Side-chain swaps in a minibinder against a Brevibacillus brevis HEAT repeat protein

The target is a HEAT repeat domain-containing protein from Brevibacillus brevis, or possibly one domain of it. Its binding site combines helices and loops, with aromatic and aliphatic side chains lying among charged ones.

Target sequence: MDKNEFKNELPSNYEQLKISASRASNWRERLDAVEELGQWKNKQTIALLTNRMKNDAVYKVQEAAFRKLKEFGEDIQLPPRKKGADFEKWLENT

Starting minibinder, 73 residues: SAAAFAKRFSEILKNSYSDDAPDKATVALRSGFKEFGKKKLLAMLRILFRENPKTSDELKGAVGNELLRMFSQ

A model of the two together, with the target as the first chain:
């Protein structure tokens, strides 16, 4: 059994997946692309997933990218998110 | 204009469960920060969220994260 369960090359549709992972108007499309890119472990997919984990507006996309990077064996941590109740209190005091 | 921002952002908050709401909010916040600065933007946001108490936790989280990002330079 192969110790690395991930494909190491780029998928044939990589350029489309890259576009979808950055789709500014549809976070669900970004999420789907992140899930697919997470099956292909290489320098390009790691960089793209890392950017989504750190910078995506939507926590679900950040979390999915984090999960895929952990499955790749990357040493990373997901920043804590603000809860809704904490946000309103923070907004009033800031 | 402040009225245009308030109308735009209120619409985003009213549709806070839509797939594009977090991204729309992020774009609006960046524009609002550039136009009004930190203090005025926060004052408008306090009113808008107070007027829209059913806004999703996911959208609130996205707004909070973007504000922190913008204010940390």
């Amino acid at each position: 059994m192969d110790k690395n369960e991930f494909k190491n090359e780029l998928p044939s549709n990589y350029e489309q997946l890259k576009i979808s992972a950055s789709r500014a108007s549809n976070w669900r499309e970004r999420l789907d692309a992140v899930e697919e890119l997470g099956q292909w472990k290489n320098k390009q997919t790691i960089a793209l997933l890392t950017n989504r984990m750190k910078n995506d507006a939507v926590y679900k996309v950040q979390e999915a990218a984090f999960r895929k990077l952990k499955e790749f064996g990357e040493d990373i941590q997901l920043p804590p998110r603000k809860k809704g109740a904490d946000f309103e209190k923070w907004l009033e005091n800031t | 204009s402040a009225a245009a921002f308030a109308k735009r952002f209120s619409e985003i908050l009213k549709n806070s469960y839509s797939d594009d709401a977090p991204d729309k909010a992020t774009v609006a916040l960046r524009s609002g920060f550039k136009e009004f600065g930190k203090k005025k933007l926060l004052a408008m946001l306090r009113i808008l969220f107070r007027e829209n108490p059913k806004t999703s936790d996911e959208l609130k989280g996205a707004v909070g994260n973007e504000l922190l990002r913008m204010f940390s330079q």

At the outset, binder helix 2 and the loop before it meet the target around W27, R28 and R30, while helices 3 and 4 cover target F87, W90 and L91. All structures and binding outcomes here are computed predictions, not assay results. Each mutant is made from the best design so far, called the parent sequence.

1. The predicted binding outlook for G61A is neutral. In helix 4, the glycine only grazes target K82, and alanine grazes R81 as well. Elsewhere, binder R69 gains contact with target N55 while binder P22 loses target W27. The added methyl group seems to reach too little surface to matter, and it is not kept.

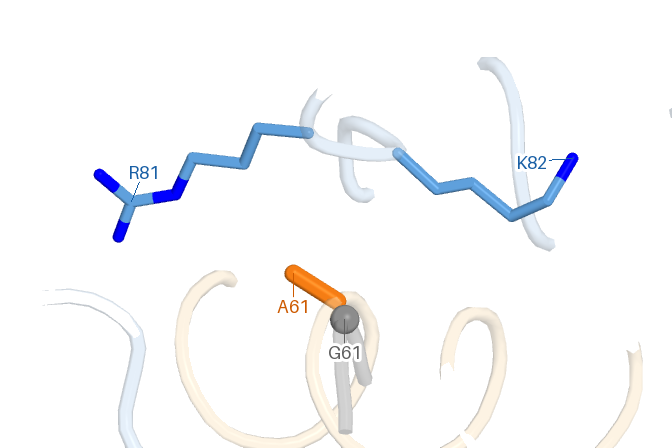
G61A beside target R81 and K82, with the old side chain gray, the new one orange and target residues blue. Each close-up shows one of several predicted models, with close polar atoms joined by dashes; the text follows the consensus of the predictions, so the two can differ.

2. The binder is altered by A62F, and its predicted grip on the target loosens. The helix 4 alanine lies just within reach of target A57, whereas the phenylalanine mutant cannot be placed reliably. The ring may lack room, though there are no dependable contacts to confirm this.

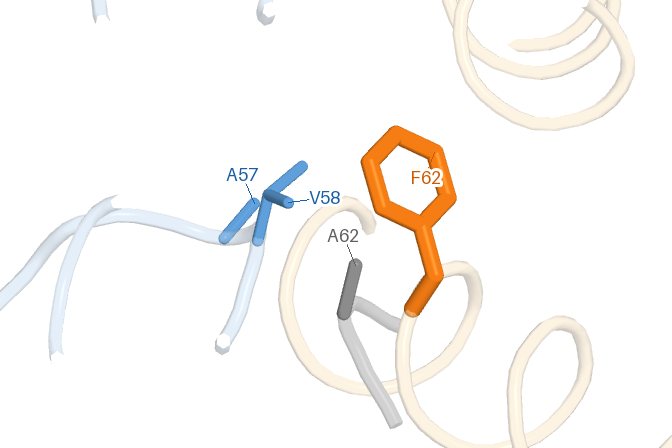
A62F with target A57 and V58.

3. Set against the parent sequence, the S31E mutant is indistinguishable in predicted binding. Neither serine nor glutamate at this helix 2 position keeps a contact with the target, so the new charge probably faces solvent. Serine stays.

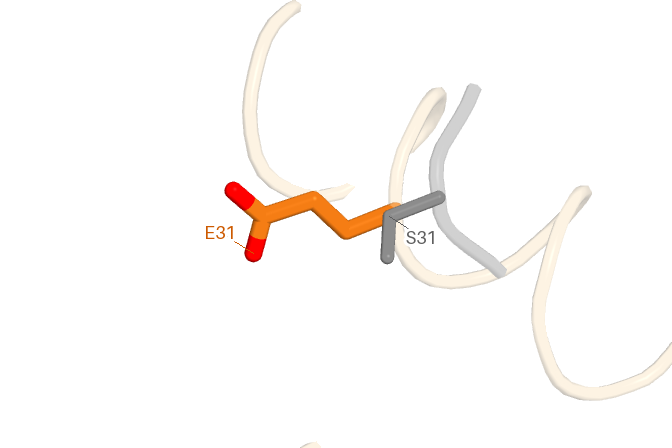
S31E, with no target residue near enough to draw.

4. The effect of N65D on modelled target engagement is negligible. The helix 4 asparagine brushes target Q62 and K82, and aspartate also brushes R81. Despite these basic neighbours, the carboxylate forms no salt bridge, which may be why it adds nothing.

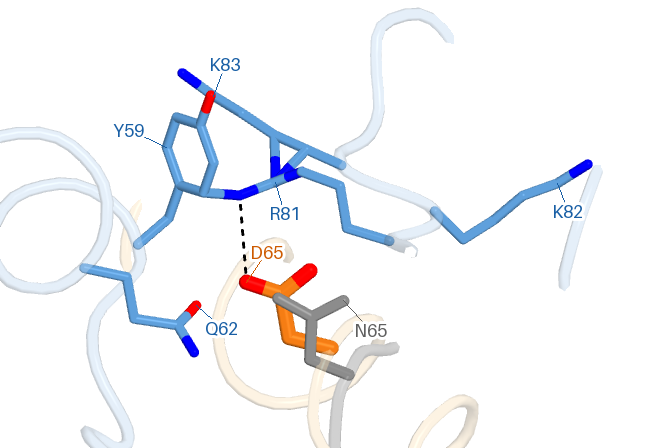
N65D among target Y59, Q62, R81, K82 and K83.

5. For F49L, the computed outlook is neutral. The helix 3 phenylalanine rests against target F87 and L91, while leucine holds only F87. Binder L45, R50 and K60 also lose contacts, but binder L42 gains target W90 and L91, and binder F71 gains W90. The redistributed packing plausibly offsets the losses.

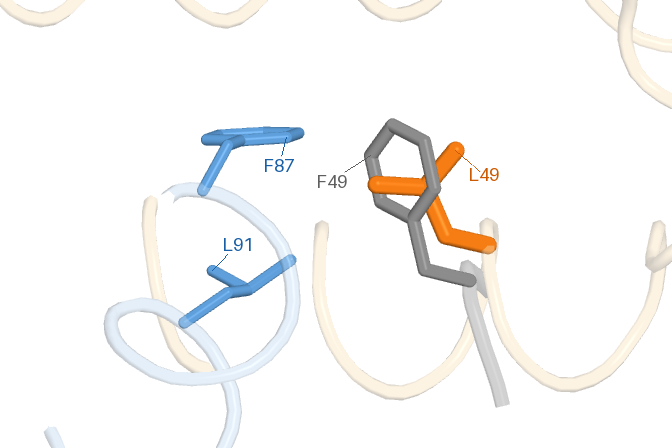
F49L with target F87 and L91.

6. Swapping in lysine, A62K, is predicted to weaken the binder's hold. Alanine's light touch on target A57 gives way to a model too uncertain to interpret. Since both an aromatic ring and a flexible cation fare worse here, size is the likelier common cause.

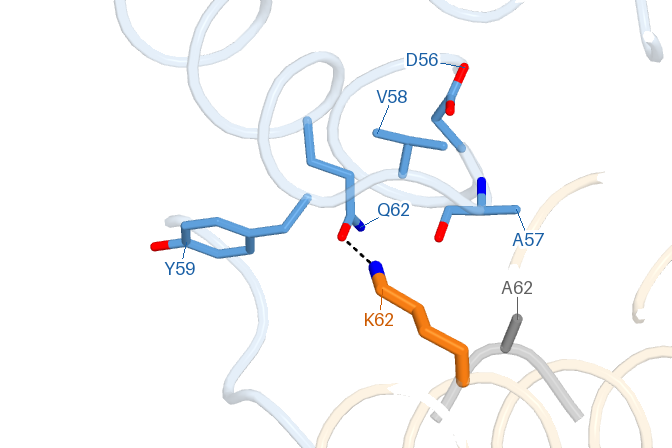
A62K with target D56, A57, V58, Y59 and Q62.

7. The D19Q mutant is compared with the parent sequence, and its modelled binding is about equal. This loop aspartate forms a salt bridge with target R28. Glutamine instead lies against N26 and R28 and makes a main-chain hydrogen bond with the backbone of W27, apparently an even trade.

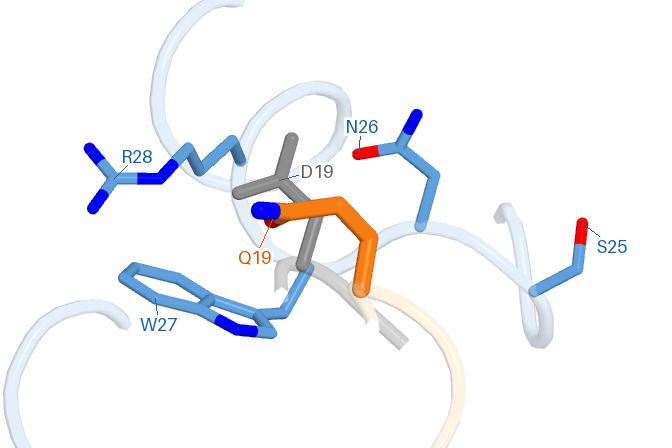
D19Q with target S25, N26, W27 and R28.

8. With R69I, predicted engagement remains comparable to that of the parent sequence. The helix 4 arginine only skims target D56, and isoleucine has no lasting contact, while binder F71 picks up target W90. Little seems to depend on the arginine in this background.

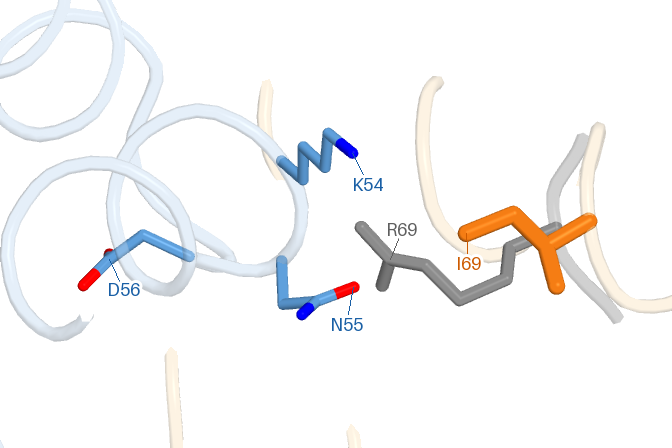
R69I near target K54, N55 and D56.

9. The binding outlook for R50H is computed to be neutral. Arginine in helix 3 pairs with target E92, and the shorter histidine finds no stable partner. Exposed salt bridges often contribute little because water competes for both charges, which could explain the tolerance.

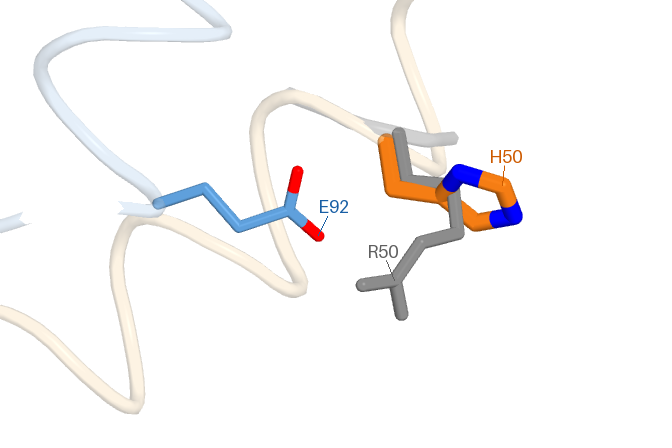
R50H with target E92.

10. The F49V swap leaves the predicted grip as it was. Valine retains target L91 but exchanges F87 for E88, and binder L42 and F71 settle against target W90. As with leucine, nearby packing may compensate for a smaller hydrophobic side chain.

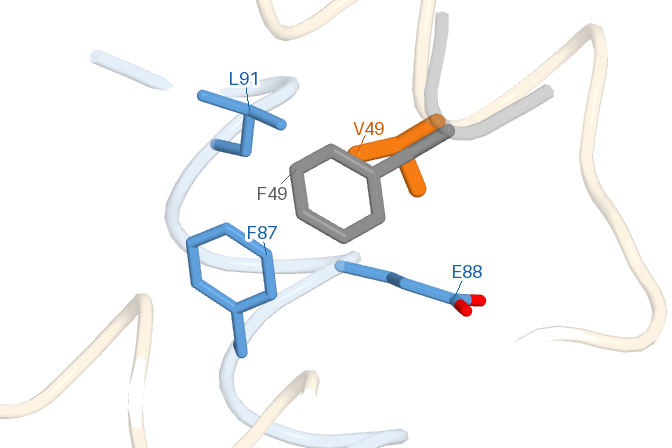
F49V with target F87, E88 and L91.

11. Beside the parent sequence, the D57Q mutant shows no clear difference in predicted binding. The helix 4 aspartate scarcely reaches target G84. Glutamine hydrogen-bonds to the backbone of target A85, but binder K60 comes off G84, perhaps cancelling the gain. The starting design is still the parent sequence.

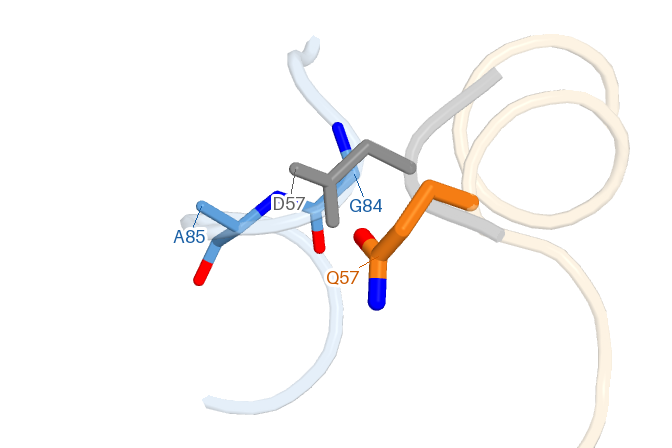
D57Q with target G84 and A85.

12. The effect of L45E on predicted engagement is a large improvement. Both leucine and glutamate at this helix 3 position lean on target L91, so the contacts do not explain the gain. Glutamate can pack through its methylene groups while offering its charge to water, but that is only a possible reason. E45 enters the parent sequence.

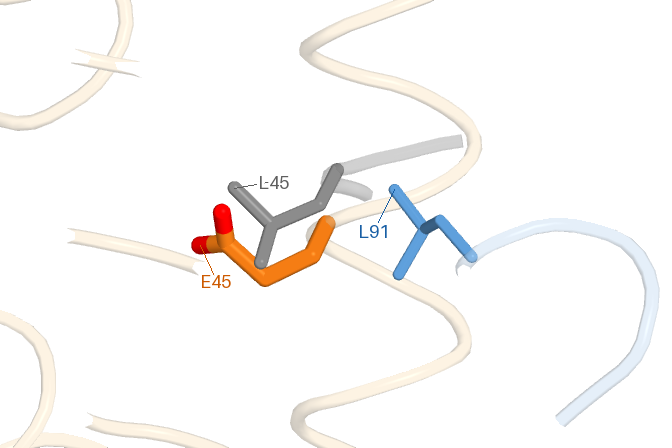
L45E with target L91.

13. The predicted outlook for R69N is strongly negative. Arginine lightly touches target N55, D56 and Q62, whereas asparagine sits against N55 and hydrogen-bonds to its backbone. Meanwhile, binder D19, D20 and D23 rearrange their contacts with target S25 to W27. The short side chain may engage N55 at the price of a shifted pose, although the contacts leave the cause unclear. Arginine is retained.

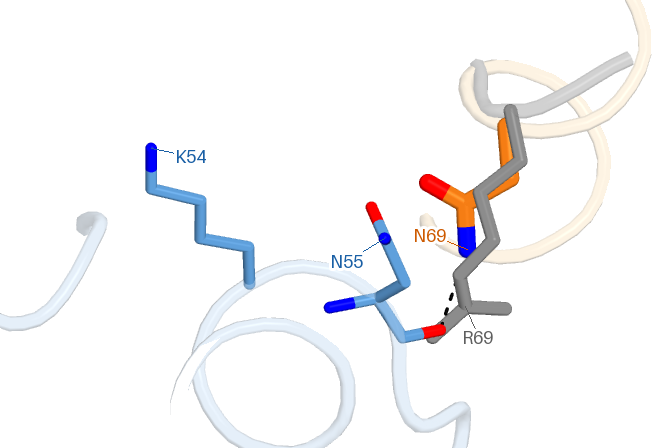
R69N with target K54 and N55, the old binder superimposed on the new pose.

14. The binder is altered by D19S, and its modelled grip tightens. Serine preserves aspartate's contact with target N26 and its backbone bond with W27, but replaces the R28 salt bridge with a hydrogen bond. The backbone of binder Y17 now also bonds to R28, and binder E58 meets target K60. Because glutamine was neutral here, albeit before L45E, serine's small size may matter more than removal of the charge. S19 is carried forward.

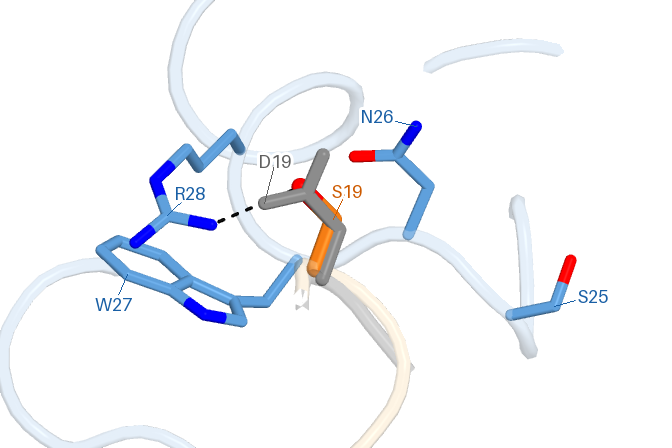
D19S with target S25, N26, W27 and R28.

15. Set against the parent sequence, the P22M mutant is far inferior in predicted binding. Proline in helix 2 nestles against target W27 and V58, and with methionine no trustworthy arrangement emerges. The compact, rigid ring may both fit this surface and shape the start of the helix. Proline stays.

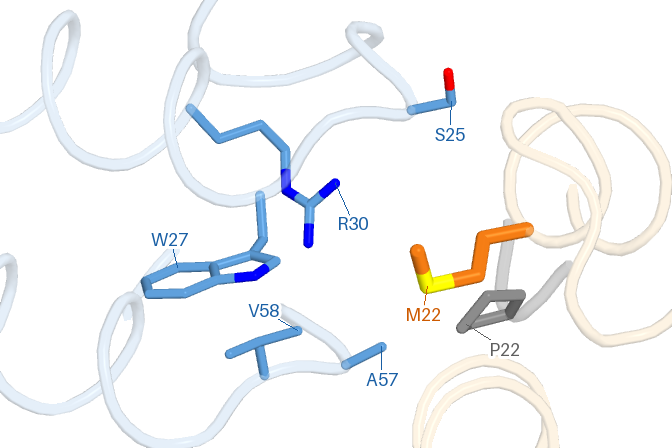
P22M with target S25, W27, R30, A57 and V58.

16. With G64F, predicted engagement improves on the parent sequence. Glycine in helix 4 hardly reaches target K82, F87 and W90, while phenylalanine presses against all of them and D86. The ring probably fills a gap beside the target's aromatic residues. Elsewhere, binder D23 gains contacts with target S25 and N26, binder S19 leaves N26 and alters its bond to W27, and binder Y17 loses its bond to R28. F64 is kept.

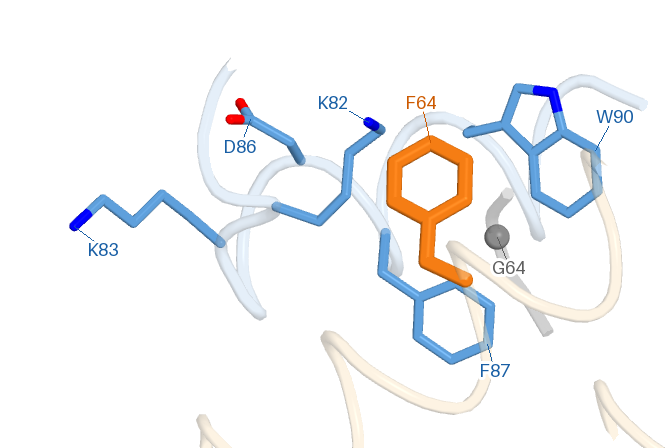
G64F with target K82, K83, D86, F87 and W90.

The best design combines L45E, D19S and G64F. It is predicted to bind far better than the starting design, and its interface is modelled with confidence.

Final sequence: SAAAFAKRFSEILKNSYSSDAPDKATVALRSGFKEFGKKKLLAMERILFRENPKTSDELKGAVFNELLRMFSQ

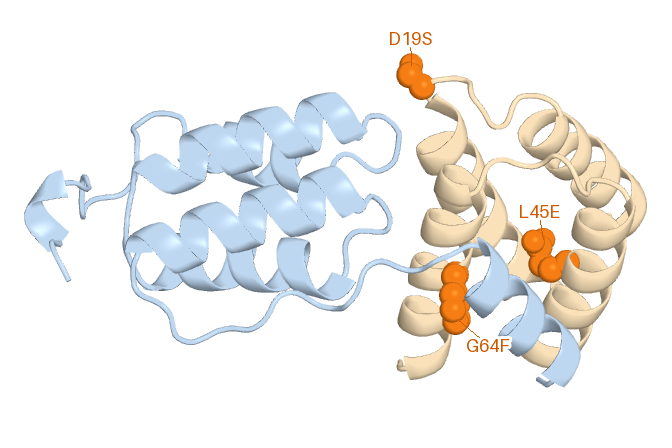
The final complex, with the target pale blue, the binder pale orange and the side chains changed by L45E, D19S and G64F as orange spheres.

Against this target, the predictions favor a hydrophobic face over F87, W90 and L91, supplied by binder L42, F49, V63, F64, L67, L68 and F71. An aromatic ring suits position 64, while position 49 tolerates smaller hydrophobic residues. Polar contacts surround this face: binder D23 pairs with target R30, binder K60 pairs with target E88, and binder R46 bonds to the target backbone at L91 and T94, although no swap tests these three. The salt bridge from binder R50 appears dispensable.

The predictions also favor a small polar serine at binder position 19 and, for reasons the contacts leave open, glutamate at 45. They argue against bulky side chains at 62, methionine in place of proline at 22, and asparagine at 69.